# Designing a nanobody against casein kinase II subunit alpha

Casein kinase II subunit alpha is the catalytic subunit of a eukaryotic serine/threonine kinase. The site considered here lies mostly on beta strands and mixes hydrophobic side chains with charged and polar ones.

The target sequence, which may cover only part of the protein: NSQRPKEYWDYEALDIEWGEQDGYEVLRKVGKGKYSEVFEGLRTGSEERCVIKILKPVRKKKIKREIKILQNLYGGPNIIKLLDVVRDDDSKTPSLIFEYVNNTDFRVLYPTLSDYDIRYYIFELLKALDFSHSRGIMHRDVKPHNIMIDHEKRQLRLIDWGLAEFYHPRMEYNVRVASRLVPQALEVGCH

The starting nanobody, 121 residues long: QVQLQESGGGLVQPGGSLRLSCAASGFTFSKRVMYWVRQAPEKGLEWVSTITRTGSLIYYKESVKGRFTVSRDNAKNTLYLQMNSLKPEDAAQYYCATLLSPFSFLGFGYRGQGTQVTVSS

Computed backbone of the complex, before any changes:
Amino acid sequence: NSQRPKEYWDYEALDIEWGEQDGYEVLRKVGKGKYSEVFEGLRTGSEERCVIKILKPVRKKKIKREIKILQNLYGGPNIIKLLDVVRDDDSKTPSLIFEYVNNTDFRVLYPTLSDYDIRYYIFELLKALDFSHSRGIMHRDVKPHNIMIDHEKRQLRLIDWGLAEFYHPRMEYNVRVASRLVPQALEVGCH
Amino acid sequence: QVQLQESGGGLVQPGGSLRLSCAASGFTFSKRVMYWVRQAPEKGLEWVSTITRTGSLIYYKESVKGRFTVSRDNAKNTLYLQMNSLKPEDAAQYYCATLLSPFSFLGFGYRGQGTQVTVSS
């Protein structure tokens, strides 16, 4: 990562190529956070589903950081794919367009998982984290809310890279974070 | 200009049924995602249901799921809401809506004058 060119990690220099907002339609709200609201959406004309993350007003560099990280990780195993970046013409509010995942709420899903299922999804999550770390990027917010699972397809995606950072080569992050993620990701069924 | 006209509201007893209609004009109805929203006294606009252009995907607010059915007739430019097993908490002014911008929140799109649903108890 220290061998990568400056443009790889210099997200403040990112020149965002804005897509067309009217290419997407909101269907329903599926989440809300401190920095964003998340909707299930459609690509106009095709009925192809997507996820639309409408960003609340934040500093410009934080938006660029998330976009740059998602671009750098695009195509990685179990990394949510950023498909487009659009903005509202009037308010200039940016939105991120992601691939659709038919997620089951973890509070409903996790109690139903077998020991095999748990091991399967932990392995899938570690694929995403290993890839991210190999690209010099730490997620920094791994928790059940940020792990989307379509159990029917046995598909996992790690989402919400808004707190992610580029890191230095001397960081000890990989060992400590991996050991802490397993209990959090599987802490279910205790009610 | 976009026009939406709701009808079919009225007074019903708890457990009763109503069928709302929404006549649309001034835009290509068959190309728009349509919504039902409602507003009770002392409350803001509340999303009720979404139906895609062809009806291939339909979504409901959790509290009405299983009791309400949205449908559309693109040949007649009409949106419908069948409301069964009505409860006092369903009493509200009901509006059909389409969004002015695809990412506008509720209350920023086109909607009609509404039709009143009252559930007596």

Numbering runs sequentially along each chain rather than following an antibody scheme. Every substitution is in the binder, whose variable loops are CDR1, CDR2 and CDR3. All structures and binding effects here are computed, not measured.

## Side chains of CDR1 and CDR2

The first variant, Y35->M + R53->K, is predicted to diminish binding. It removes an aromatic ring from CDR1 and exchanges one positive side chain for another in CDR2. Neither it nor the starting nanobody can be placed reliably on the target, so contacts cannot explain the result.

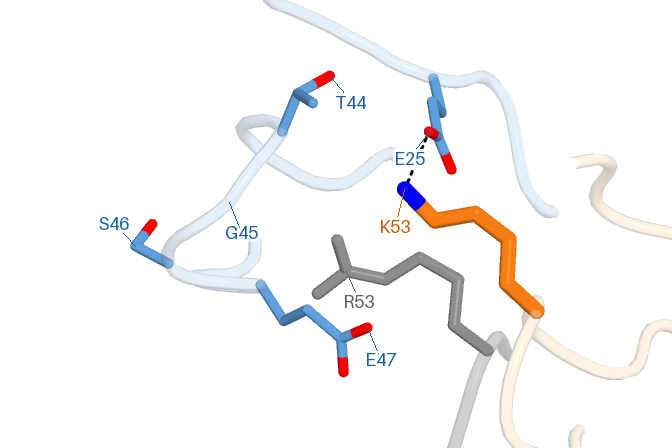
Binder R53->K near target E25, G45 and E47, with the old side chain gray, the new one orange and target residues blue. Each close-up shows one of several predicted models, with close polar atoms joined by dashes; the text follows the consensus of the predictions, so the two can differ.

With S56->W + Y59->W, computed binding goes down. Two bulky indoles enter CDR2, and the binder's placement remains uncertain.

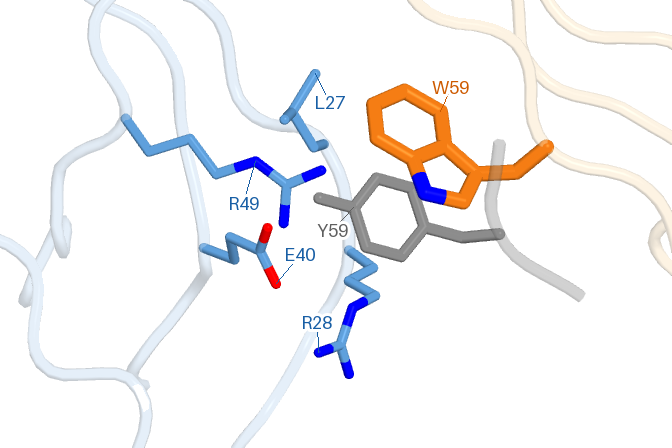
Binder Y59->W with target L27, R28, E40 and R49.

The T50->D + S56->N variant is less likely to bind, by the model. Adding a negative charge and an amide to CDR2 yields no dependable interface to interpret.

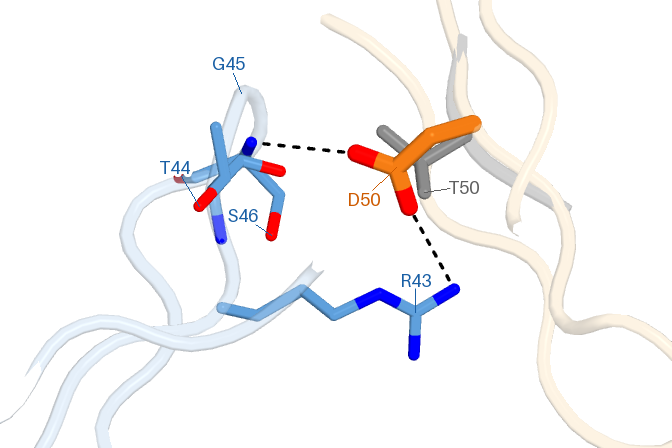
Binder T50->D near target R43 through S46, with the old binder overlaid on the new pose.

For T52->R, predicted binding is reduced. A long, positive side chain replaces a short, polar one in CDR2, but what either touches is unresolved.

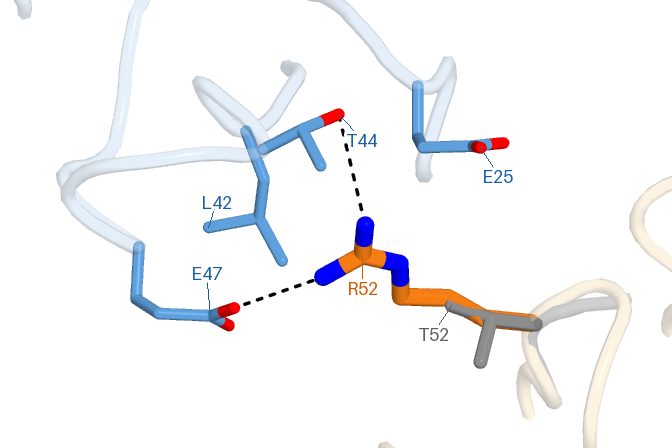
Binder T52->R near target E25, L42, T44 and E47, with the old binder overlaid on the new pose.

Y59->F lowers computed binding. Only a hydroxyl is removed, which suggests that this group is useful, although the uncertain placement identifies no partner for it. The starting sequence remains the working design.

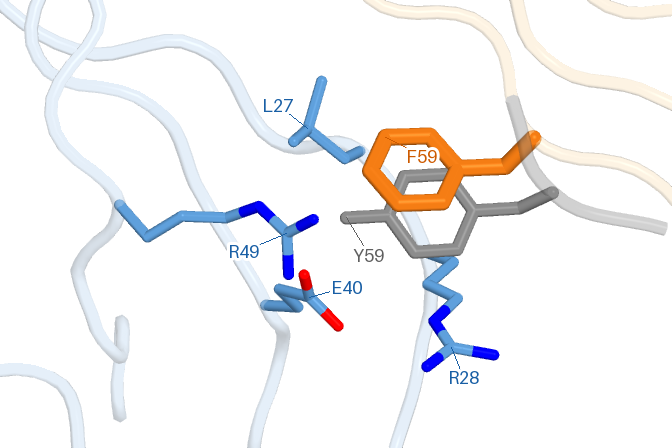
Binder Y59->F with target L27, R28, E40 and R49.

## CDR3 and the target's strands

P102->W leaves predicted binding about the same. Whereas the proline could not be located reliably, the tryptophan rests against target Q21, Y24, V26, I52, V86, S95 and I97. Reaching this largely hydrophobic patch brings no clear advantage here, and the substitution is not kept.

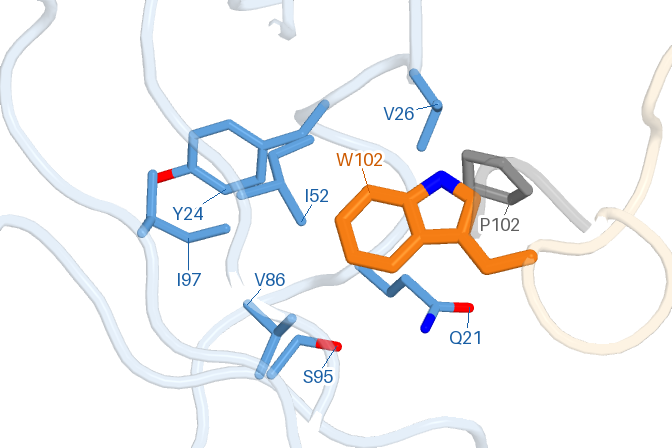
Binder P102->W among target Y24, V26, I52 and V86, with the old binder overlaid on the new pose.

F103->Y is predicted to boost binding greatly. With one added hydroxyl, the previously ill-defined interface takes shape. Binder Y103 lies against target I54, R87, D88, T93 and S95, and hydrogen-bonds to the backbones of T93 and S95 and to the S95 side chain. Tyrosine probably suits this spot because it can both pack and satisfy polar groups. This variant becomes the working design.

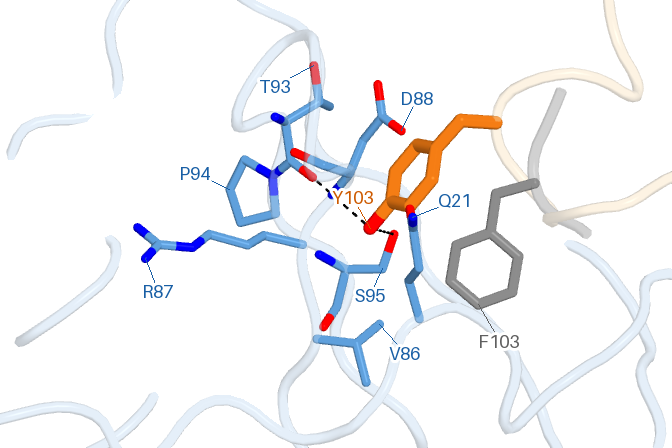
Binder F103->Y with target R87, D88, T93 and S95.

With Y103->L + F105->L, computed binding drops sharply. The leucines replace both the hydrogen-bonding tyrosine and a ring that covered target V26 and F39, and the placement becomes unreliable again. Hydrophobicity alone seems insufficient, though the two effects cannot be separated.

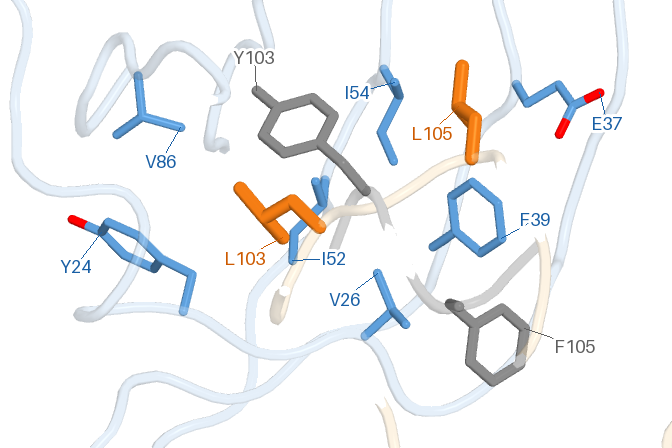
Binder Y103->L + F105->L with target V26, F39, I52 and I54.

Y103->N reduces predicted binding. In place of tyrosine's packing and hydrogen bonds, asparagine only grazes target D88. It is polar, but probably too small to span the same surface. The working design keeps Y103.

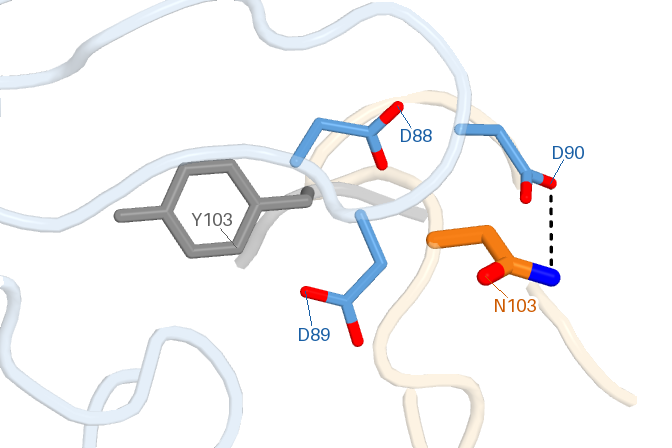
Binder Y103->N near target D88, D89 and D90, with the old binder overlaid on the new pose.

## Around target E25 and V26

The R32->Q + Y35->H variant is much less likely to bind, by the model. In the working design, binder R32 brushes target E25, while binder Y35 hydrogen-bonds to the backbone of target V26. The variant has no trustworthy placement and is set aside. Histidine may be too short to reach that backbone, but losing arginine's charge could also matter.

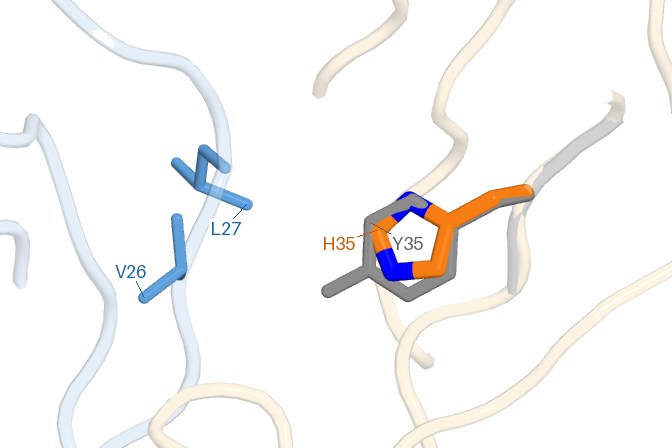
Binder Y35->H near target V26 and L27, with the variant overlaid on the earlier design's pose.

For G55->S + P102->I, predicted binding is improved. Binder P102 only skimmed the surface, whereas I102 packs against target Y24, E25, V26 and I52. CDR2 position 55 makes no persistent contact before or after. Elsewhere, binder R53 gains a hydrogen bond to the backbone of target G45, and binder Y103 stops packing against target S95.

A branched hydrocarbon fitting a mostly hydrophobic patch is a plausible explanation, but serine's contribution is not isolated. Tryptophan reached this patch without benefit in the starting sequence, so shape or context probably matters too. Both substitutions enter the working design.

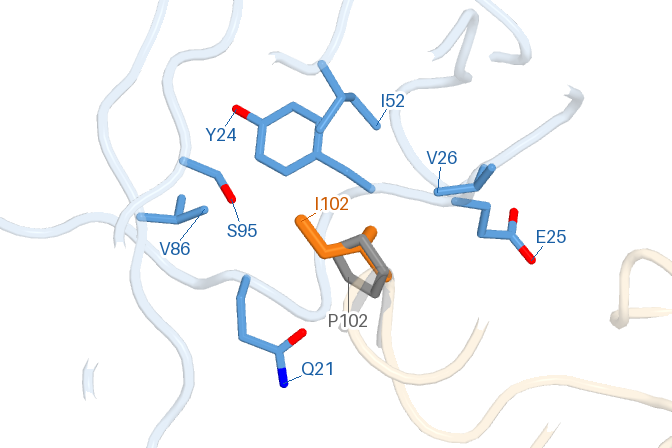
Binder P102->I with target Y24, E25, V26 and I52.

## The CDR2 contacts and the CDR3 rings

S56->N + F105->M is predicted to diminish binding. Binder S56 hydrogen-bonds to target E47, which the asparagine hardly reaches, while methionine retains phenylalanine's contacts with target V26 and F39. Binder R53 trades its bond to target G45 for a salt bridge with E25, and binder Y103 loses a hydrogen bond to the backbone of target D88. Either the altered polar contacts or the loss of a rigid ring could be responsible.

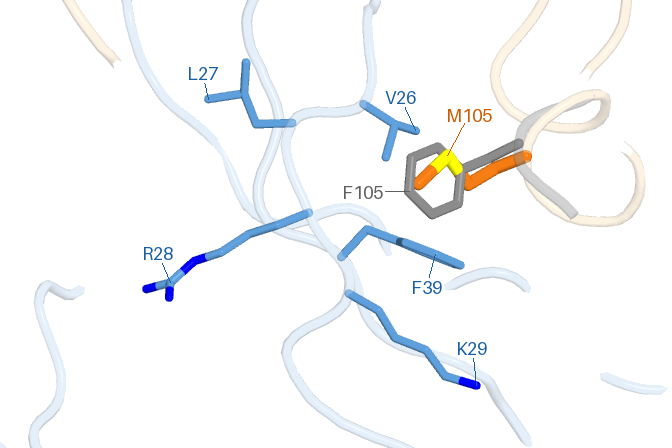
Binder F105->M with target V26 and F39.

Computed binding goes down with T54->S + Y103->V. Valine still touches target I54, D88 and T93, but lacks tyrosine's hydrogen bonds and its packing against target Q21 and R87. Serine also loses threonine's hydrogen bond to target E47. New contacts, including a hydrogen bond from binder S101 to target D88, apparently do not compensate.

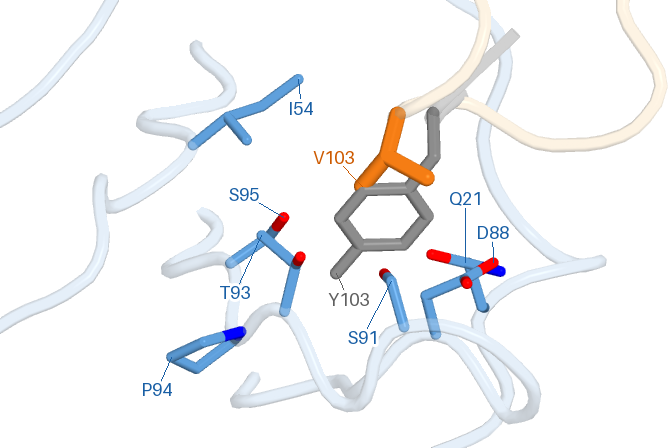
Binder Y103->V with target I54, D88, T93 and S95.

For T50->L + L57->Y, predicted binding is greatly reduced. Binder L50 still packs against target L27 but has no hydroxyl to reproduce threonine's hydrogen bond to that backbone. Binder Y57 keeps contact with target R49 and adds L42, while binder R53 shifts from target G45 toward E47. The lost backbone bond or the added bulk in CDR2 may outweigh the new contacts.

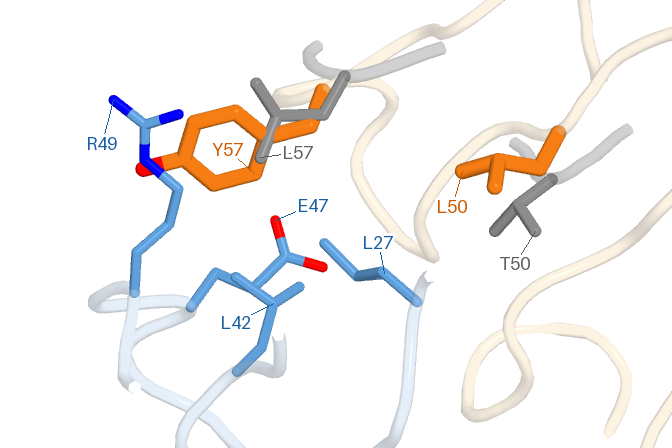
Binder T50->L + L57->Y with target L27, L42, E47 and R49.

With Y103->H, predicted binding is essentially unchanged. Histidine preserves packing against target Q21, R87, D88 and T93, and hydrogen-bonds to Q21, S95 and the T93 backbone, although binder R53 loses its salt bridge with target E47. The result supports the idea that position 103 suits a ring able to form hydrogen bonds. The working design stays as it is, with tyrosine.

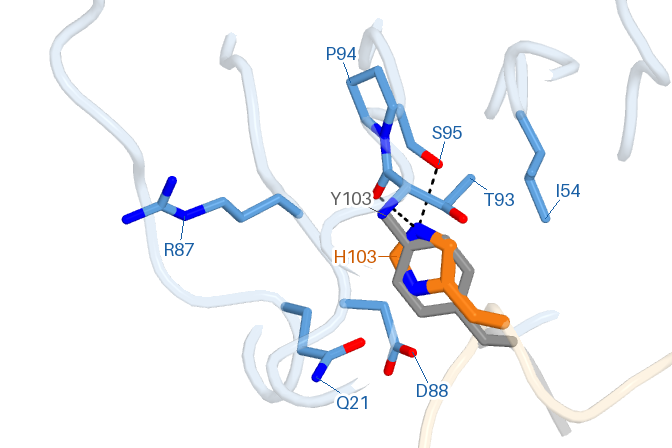
Binder Y103->H with target Q21, D88, T93 and S95.

## CDR1 beside target E25

Computed binding goes up with V33->I + G109->D. Binder I33 packs against target E25 as valine did, with one more carbon, and CDR3 position 109 has no lasting target contact in either form. Binder R53 leaves target G45 and gains a salt bridge with E25, while binder T54 loses its hydrogen bond to target E47. That salt bridge also appeared in two variants that fared worse, so the contacts do not clearly explain the gain. Both substitutions are kept.

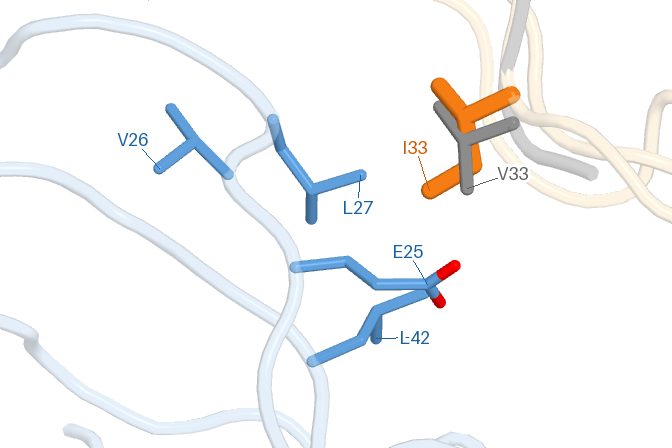
Binder V33->I with target E25, V26, L27 and L42.

## The interface as a whole

The best design overall carries V33->I + G55->S + P102->I + F103->Y + G109->D. Its predicted binding is greatly improved over the start, and its interface is modelled with confidence.

Its sequence: QVQLQESGGGLVQPGGSLRLSCAASGFTFSKRIMYWVRQAPEKGLEWVSTITRTSSLIYYKESVKGRFTVSRDNAKNTLYLQMNSLKPEDAAQYYCATLLSIYSFLGFDYRGQGTQVTVSS

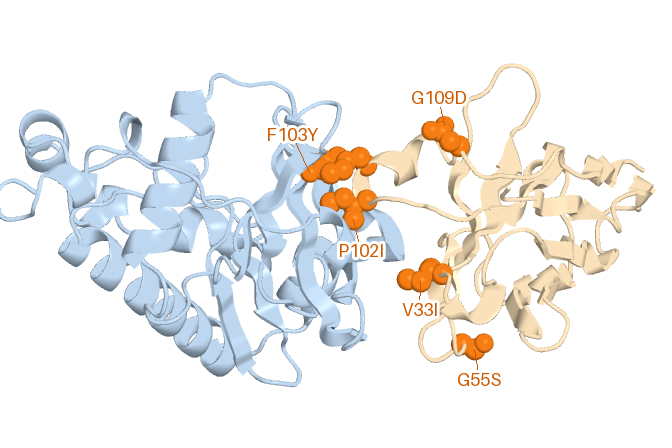
The final complex, with the target pale blue, the binder pale orange and side chains that differ from the start as orange spheres.

The predictions most clearly favor a hydrogen-bonding aromatic ring at binder position 103, facing target D88, T93 and S95. Tyrosine and histidine perform similarly, while phenylalanine and asparagine fall short. Beside it, the favored design covers the hydrophobic surface around target V26 with binder I102 and F105, though the evidence for those two comes from paired substitutions.

The modelled interface also uses hydroxyl groups: binder Y35 and T50 bond to the backbones of target V26 and L27, and binder Y59 bonds to target E40 while packing against L27 and R28. Binder R53 supplies a positive charge between target E25 and E47. Binder I33, framework W47 and L57 add packing against target E25, R28 and R49, respectively.

The predictions argue against stripping those hydroxyls, replacing the rings at binder positions 103 and 105 with nonaromatic side chains, or enlarging CDR2 residues merely to add contact. They favor hydrophobic packing combined with polar groups that reach the target's exposed backbone.